Engineer: Which surface of the target does this binder cover?

Analyst: The target is an ester cyclase from Halobacteria. Helices 2 and 3 of a 74-residue minibinder lie across its strands and reach a neighboring helix and loop, a surface mixing hydrophobic and acidic side chains. All structures here are computed models, and the binding outcomes are predicted from them rather than measured.

Engineer: The target sequence is: MSTSEENKALVRRYYEEAFNQERTGLLDELIAENVVNHDPLSDETLTAEEARGFEGFRRHVEVAHEAFPDATVTIEELIAEGDTVAVRFVFEGTHEGRFGGIEPTGNRVSGTNMGFFRVEDGKIVERWLESDNLELLEQLGVAGPVAQ

The starting binder, our first parent sequence, is: GMTLKEILDLTEREVKDPFIKSQIKETLIKLYSMRDFMLKESKDPEKRKEIRDYLEDKIAYLIQIALNWIEANR

Predicted complex (target, then binder):
């Protein structure tokens, strides 16, 4: 029987272990095979169907670290209710690799994000992610008032 | 403040660069959709307030960034 604390711990393990420590082998324990990823990262190597599934979760971790080798997520809040968890987190990294067709700029980014997870039987089965492209692009200096 | 419709209309009218236009519109549409979805799904008043406060602060911040981009790209 899953509880709010167990559900928060699952989401915490995803970010702190699978993502921050680049332990994508853990994803089989954390993410359901039939997961729905409503807001996948842009990834040229995946079809839209693949991006919305389990492989999109795996590629999310990989793409983030390919583009930002020092990528780190810091969880600010975990809010659990029923079978859902909302997370507010800060993503930080230095843009050292290619990202979404953008060549490395060398710029440091730090942005707040929110994710919303549904959990069933001890595994993540759905995720919505607020991925803030506007803030990110401004920090990379590639768009906005002083775009280079 | 400015409603989503108002800033989308302003963006469409004032911004010429298609890339800048799409980034403003897609980011704001996604964020408002996330706010509406999460507020609909949460039942606990204190947790609803935390989610709302965060998302509305973020929306206000991004609206300001969007307005700066619109001004720069008229």
């Amino acid at each position: 029987m899953s509880t709010s604390e167990e559900n928060k711990a699952l989401v915490r393990r995803y970010y702190e272990e699978a993502f921050n420590q680049e332990r994508t082998g853990l994803l089989d324990e954390l993410i359901a095979e039939n997961v729905v990823n409503h807001d996948p990262l842009s990834d040229e190597t995946l079809t839209a169907e693949e991006a919305r599934g389990f492989e999109g979760f795996r590629r999310h971790v990989e793409v983030a670290h390919e583009a930002f080798p020092d990528a780190t997520v810091t969880i600010e809040e975990l809010i659990a209710e029923g079978d859902t968890v909302a997370v507010r987190f800060v993503f930080e990294g230095t843009h050292e690799g290619r990202f979404g067709g953008i060549e490395p700029t060398g710029n440091r980014v730090s942005g707040t994000n929110m994710g919303f997870f549904r959990v069933e039987d001890g595994k993540i089965v759905e995720r919505w992610l607020e991925s803030d492209n506007l803030e990110l692009l401004e920090q990379l200096g590639v768009a906005g008032p002083v775009a280079q | 403040g400015m409603t989503l419709k108002e800033i989308l209309d302003l963006t469409e009218r004032e911004v010429k660069d298609p890339f800048i236009k799409s980034q403003i519109k897609e980011t704001l549409i996604k964020l408002y959709s996330m706010r509406d979805f999460m507020l609909k799904e949460s039942k606990d008043p204190e947790k609803r307030k935390e989610i709302r406060d965060y998302l509305e602060d973020k929306i206000a911040y991004l609206i300001q960034i969007a307005l700066n981009w619109i001004e720069a790209n008229r």

What does L55F do? In helix 3, L55 touches the target's M114.

Analyst: It brings a large predicted gain and becomes the parent sequence. F55 lies against target E130, and binder D44 and K47 settle against target E81, although some hydrogen bonds elsewhere disappear. The ring probably fills the space over the strands better than leucine.

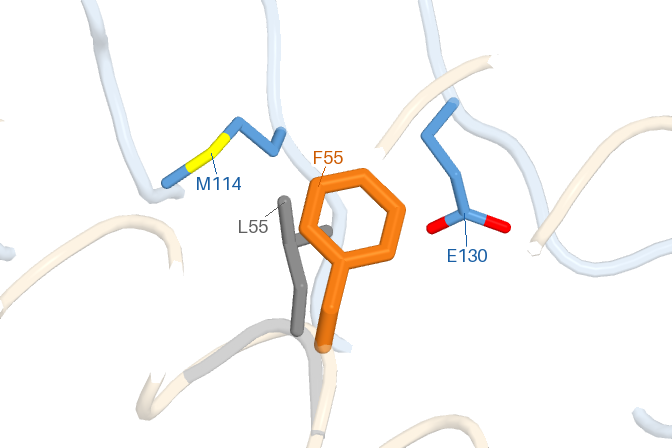
L55F, with the old side chain gray, the new one orange, and target M114 and E130 blue. Throughout, dashed lines are the polar contacts of just the one model drawn; some don't hold up in repeat predictions, and the text doesn't count them.

Engineer: What about E50L with I65F, both in helix 3? E50 meets target E77 and I79 and forms a salt bridge with R88, while I65 touches target E135.

Analyst: The modelled interaction gets stronger, so both mutations join the parent sequence. L50 contacts target E77, I79, A86, R88 and M114, and F65 reaches target L134, E138 and G144. Leucine may help by removing a negative charge beside E77, and phenylalanine by covering more surface, but their contributions cannot be separated.

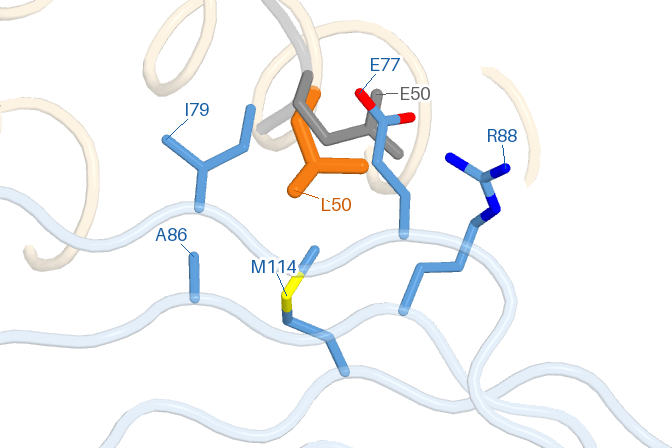
E50L with target E77, I79, A86, R88 and M114.

Engineer: In helix 2, M34 rests on target L129 and E130. How does M34L fare?

Analyst: Predicted binding is about the same, and the parent sequence stays. Leucine keeps target E130 and trades L129 for W128, apparently an even exchange.

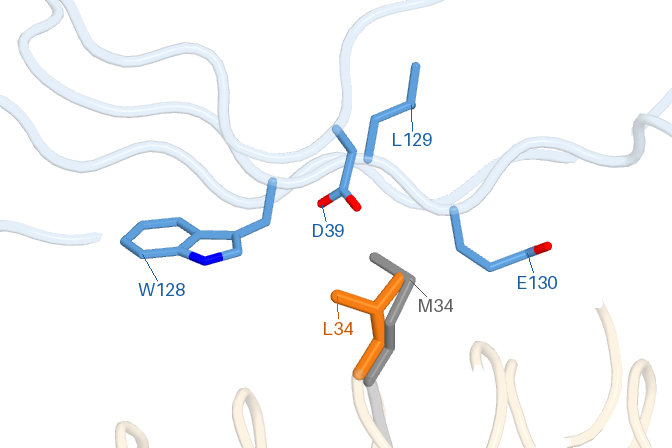
M34L with target D39, W128, L129 and E130.

Engineer: And Q23F with F37V? In helix 2, Q23 touches target L134, and F37 touches target F116 and W128.

Analyst: This variant is inferior by the score and is dropped. F23 still meets L134, but V37 keeps only W128, and binder F19 and I20 lose their contacts. Shrinking an aromatic side chain between aromatic partners is a plausible cause, though either mutation could be responsible.

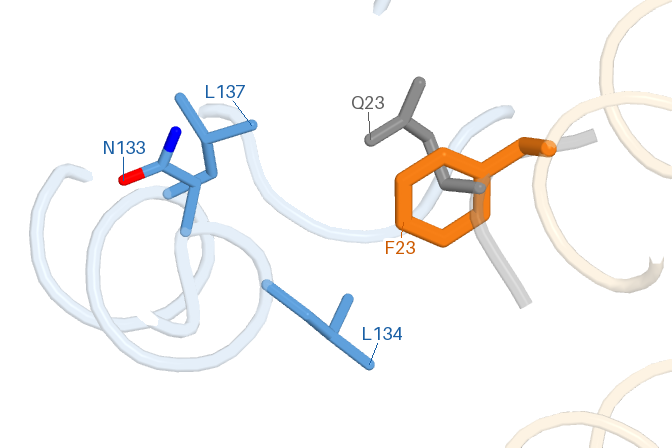
Q23F with target N133, L134 and L137.

Engineer: M38 in helix 2 sits against target M114 and F116, and loop residue D44 touches target E81, hydrogen bonding through its own backbone. What happens with M38Y and D44K?

Analyst: They are predicted to weaken binding and are not kept. The old contacts survive, Y38 adds target W128, and K44 bonds to the backbone of target A80. The contacts do not explain the loss.

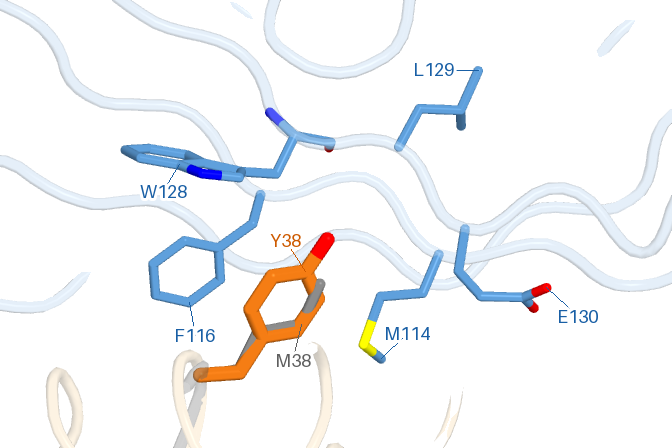
M38Y with target M114, F116, W128, L129 and E130.

Engineer: What if D44S alone changes that loop contact with target E81?

Analyst: The variant ties with the parent sequence by the score and is set aside. Serine retains the contact and the hydrogen bond, presumably because a backbone bond needs no particular side chain.

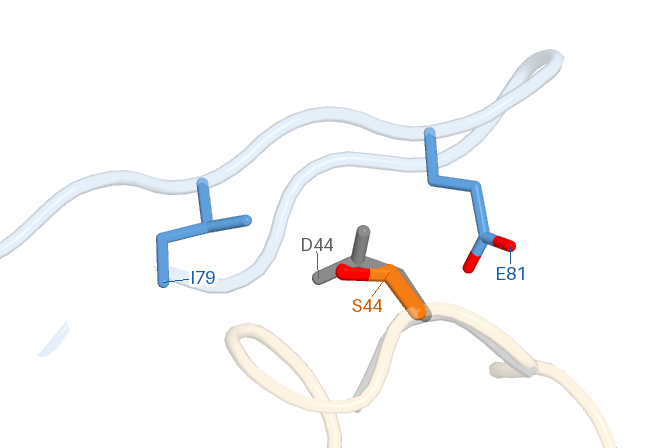
D44S with target I79 and E81.

Engineer: Y54 in helix 3 lies across target R88, T112, N113, M114 and E130, hydrogen bonding to E130 and the backbones of T112 and M114. What does Y54Q do?

Analyst: It is predicted to destabilize the complex greatly, so tyrosine stays. Glutamine still bonds to target E130 and the T112 backbone, but rests only against M114. Polar contacts apparently cannot replace the broad face of the ring.

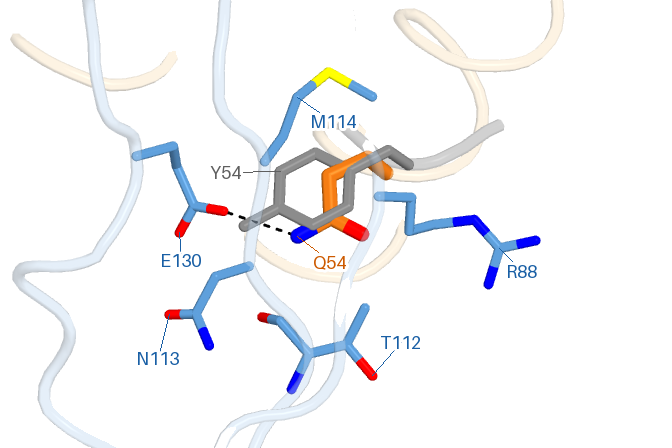
Y54Q with target R88, T112, N113, M114 and E130.

Engineer: How about K47L with Y61H, in helix 3? K47 touches target I79, A86 and F116, with a salt bridge to E81 and a hydrogen bond to T84. Y61 touches target E135 and bonds to E138.

Analyst: The modelled interaction is essentially unchanged, and neither is adopted. L47 keeps only target I79 and E81, and H61 has no lasting contact. The lost polar bonds may be worth little because water competes for them.

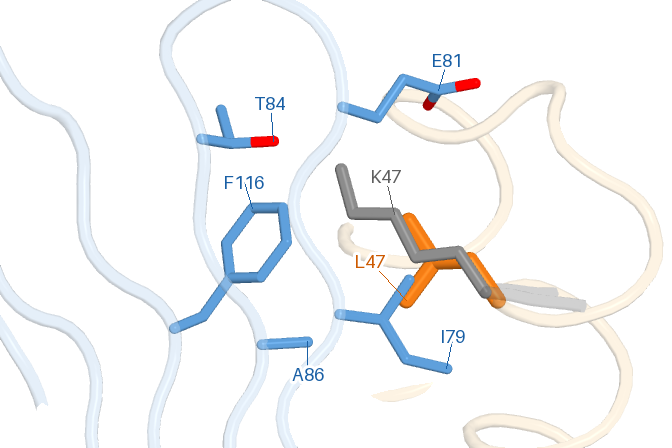
K47L with target I79, E81, T84, A86 and F116.

Engineer: And F55W with K58Y? F55 now contacts target M114 and E130. One turn along, K58 bonds to the backbone of target T112 and pairs with E135.

Analyst: That is a large predicted loss, and the parent sequence stands. W55 only grazes its partners, while Y58 meets target D132 and gives up both polar links. Tryptophan may fit poorly, and this acidic patch may prefer lysine, but neither effect is isolated.

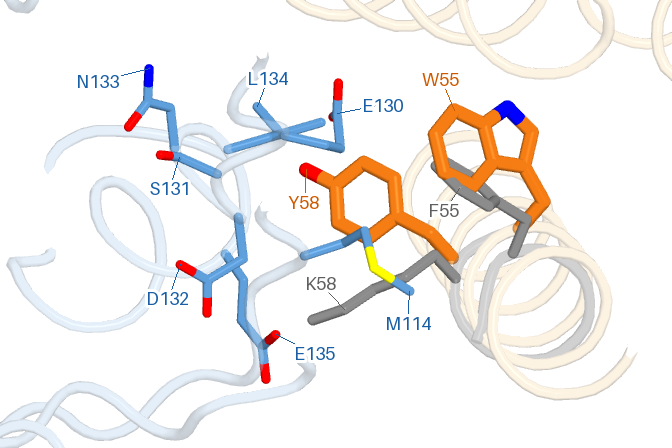
K58Y and F55W with target M114 and E130 through E135.

Engineer: Near the end of helix 3, A72 touches target P145. What about A72T?

Analyst: It is level by the score, so alanine remains. Threonine adds target V146, while binder F19 loses target L137. Extra contact at this edge seems to matter little.

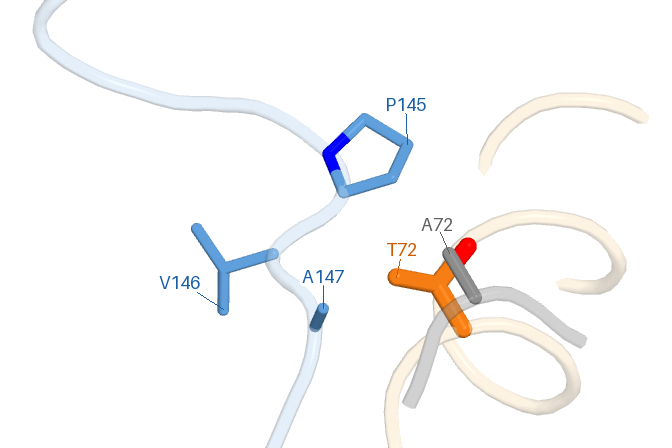
A72T with target P145, V146 and A147.

Engineer: What comes of F37W with Y54K? F37 lies against target F116 and W128, and Y54 spans the strands around target M114.

Analyst: The modelled interaction gets much weaker, and both are discarded. W37 keeps the same partners. K54 touches target T112, N113 and M114 and forms a salt bridge with E130, but loses R88 and the M114 backbone bond. As with Y54Q, the missing ring is a likely cause, although F37W may contribute.

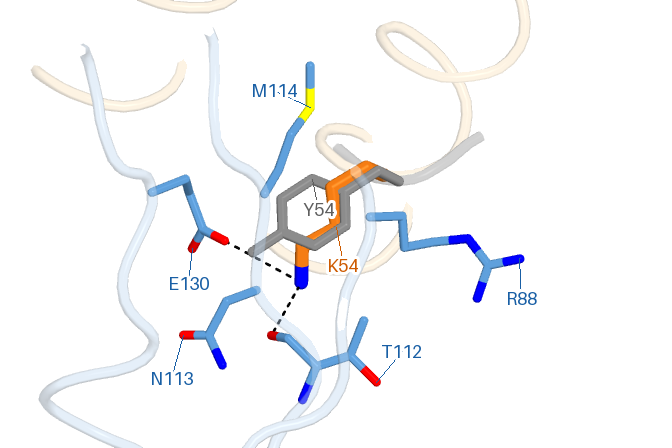
Y54K with target R88, T112, N113, M114 and E130.

Engineer: What does Y61H do alone, given tyrosine's contacts with target E135 and E138?

Analyst: Predicted binding holds steady, and the parent sequence is retained. Histidine makes no persistent contact, suggesting that those interactions are dispensable.

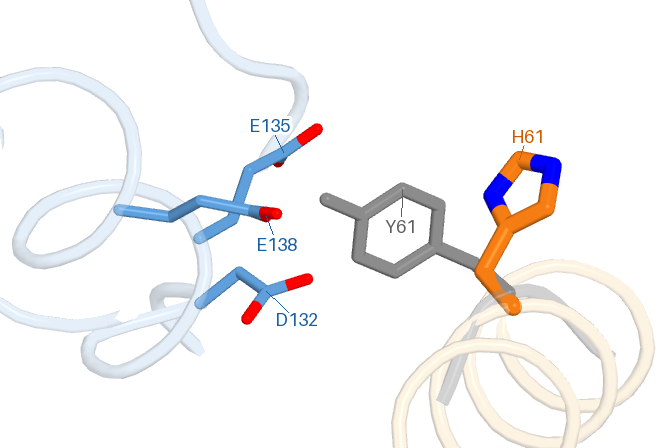
Y61H with target D132, E135 and E138.

Engineer: And Q23E with W69Y? Q23 meets target L134, and W69, late in helix 3, meets target P145.

Analyst: There is no clear predicted gain or loss, so neither carries forward. E23 keeps L134, Y69 touches target G144 and P145, and binder I20 loses target A143. A smaller ring seems adequate beside this loop.

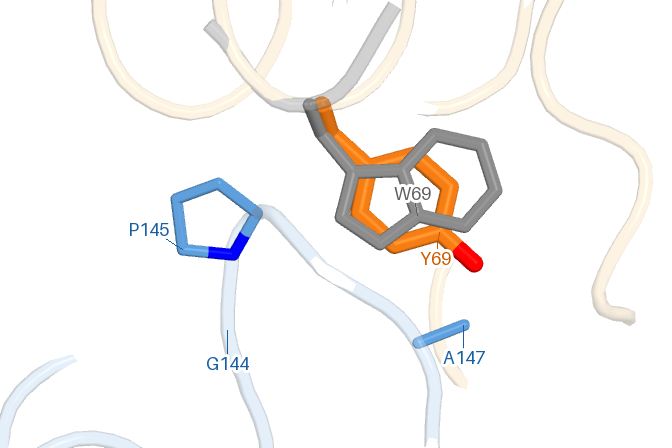
W69Y with target G144, P145 and A147.

Engineer: How does F55W fare with Y61Q? F55 sits on target M114 and E130, and Y61 reaches target E135 and E138.

Analyst: The variant is far inferior by the score and is rejected. W55 has no stable contact, and Q61 just brushes target D132 and E135. Since position 61 tolerates histidine and both F55W variants fall sharply, an oversized tryptophan is the likelier cause.

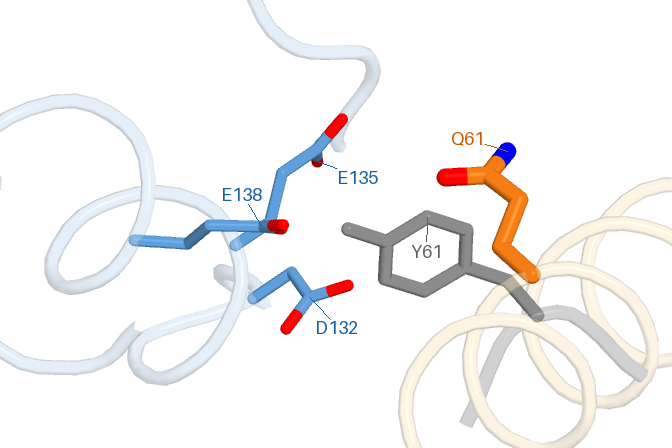
Y61Q with target D132, E135 and E138.

Engineer: What about Y61G with N68R? Y61 has those same glutamate partners, and N68 in helix 3 touches target P145.

Analyst: The complex is predicted to be about as stable, and the parent sequence stays. G61 loses steady contact, while R68 forms a salt bridge with target E138. That bridge could compensate, though Y61H already suggests there is little to replace.

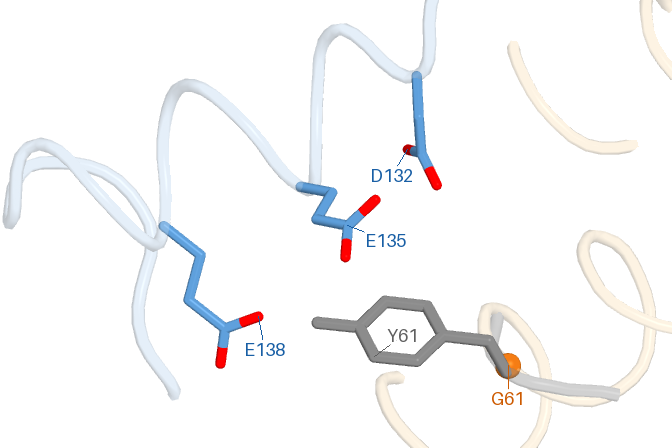
Y61G with target D132, E135 and E138.

Engineer: And K47M with W69Y? K47 bonds to target E81 and T84, and W69 leans on target P145.

Analyst: The modelled interaction is comparable, so neither is kept. M47 touches target I79, A80, E81, V85 and A86, and Y69 shifts to target G144. Nonpolar contact may offset lysine's lost bonds.

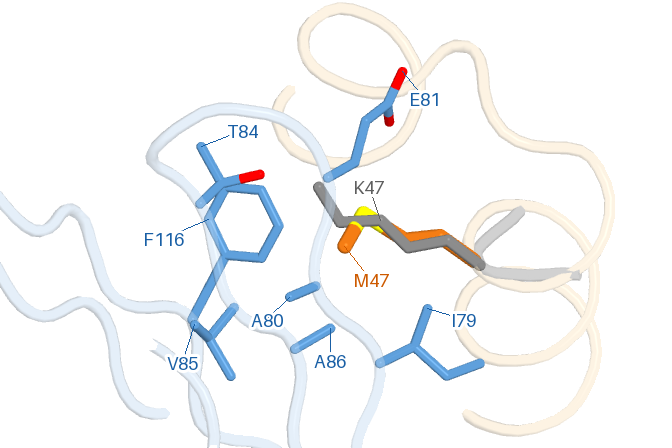
K47M with target I79, A80, E81, T84, V85, A86 and F116.

Engineer: What happens with F37W and K43R? F37 contacts target F116 and W128, and the backbone of loop residue K43 bonds to target E81.

Analyst: The pair is predicted to destabilize the complex and is left out. Both positions keep their contacts, which leaves the result unexplained. Every variant changing F37 loses ground, hinting that phenylalanine fits best, but each carries another mutation.

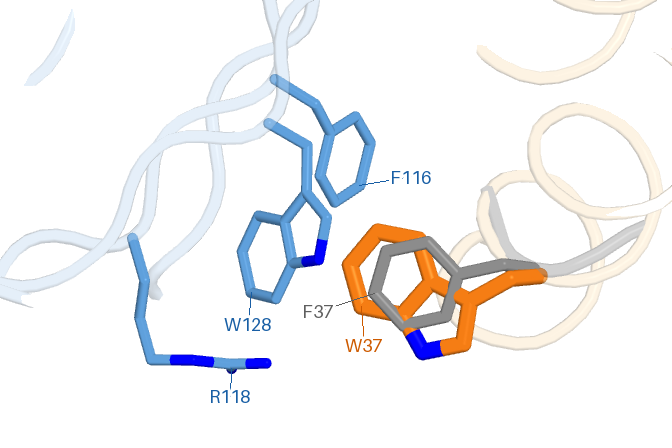
F37W with target F116, R118 and W128.

Engineer: How about M34L with K47M? M34 touches target L129 and E130, and K47 lies over target I79, E81, A86 and F116.

Analyst: Predicted binding scarcely moves, and the parent sequence is unchanged. L34 meets target W128 and E130, and M47 again covers the patch around target I79 and A86. Both sites appear to accept these nonpolar replacements.

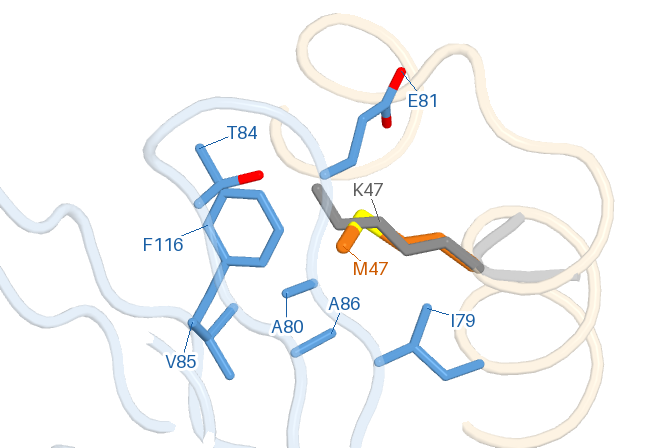
K47M beside target I79, A80, E81, T84, V85, A86 and F116.

Engineer: Which design is best overall?

Analyst: The variant carrying E50L, L55F and I65F is far superior to the start by the score, and its interface is predicted with confidence. Its sequence is: GMTLKEILDLTEREVKDPFIKSQIKETLIKLYSMRDFMLKESKDPEKRKLIRDYFEDKIAYLIQFALNWIEANR

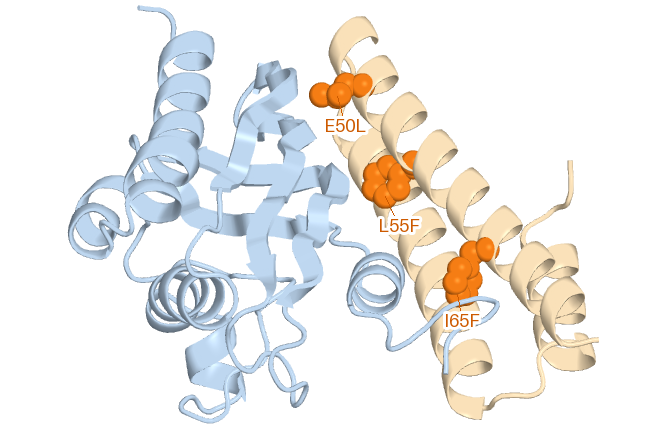
The final complex, with the target pale blue, the binder pale orange, and side chains differing from the start as orange spheres.

Engineer: What does this target want from a binder?

Analyst: The predictions favor aromatic rings over the strands around target M114 and E130: tyrosine at binder position 54, combining broad contact with hydrogen bonds, and phenylalanine at 55. They also favor, as a pair, leucine at 50 near target I79 and phenylalanine at 65 near target L134. Keeping binder F37 and M38 against the hydrophobic strand residues, and K58 beside target E135, looks prudent, although that evidence comes from paired mutations.

Binder positions 34, 47, 61, 68, 69 and 72 tolerate some substitution without predicted gain. The predictions argue against flexible polar replacements at 54 and, with less certainty, against tryptophan at 55 or resizing the side chain at 37.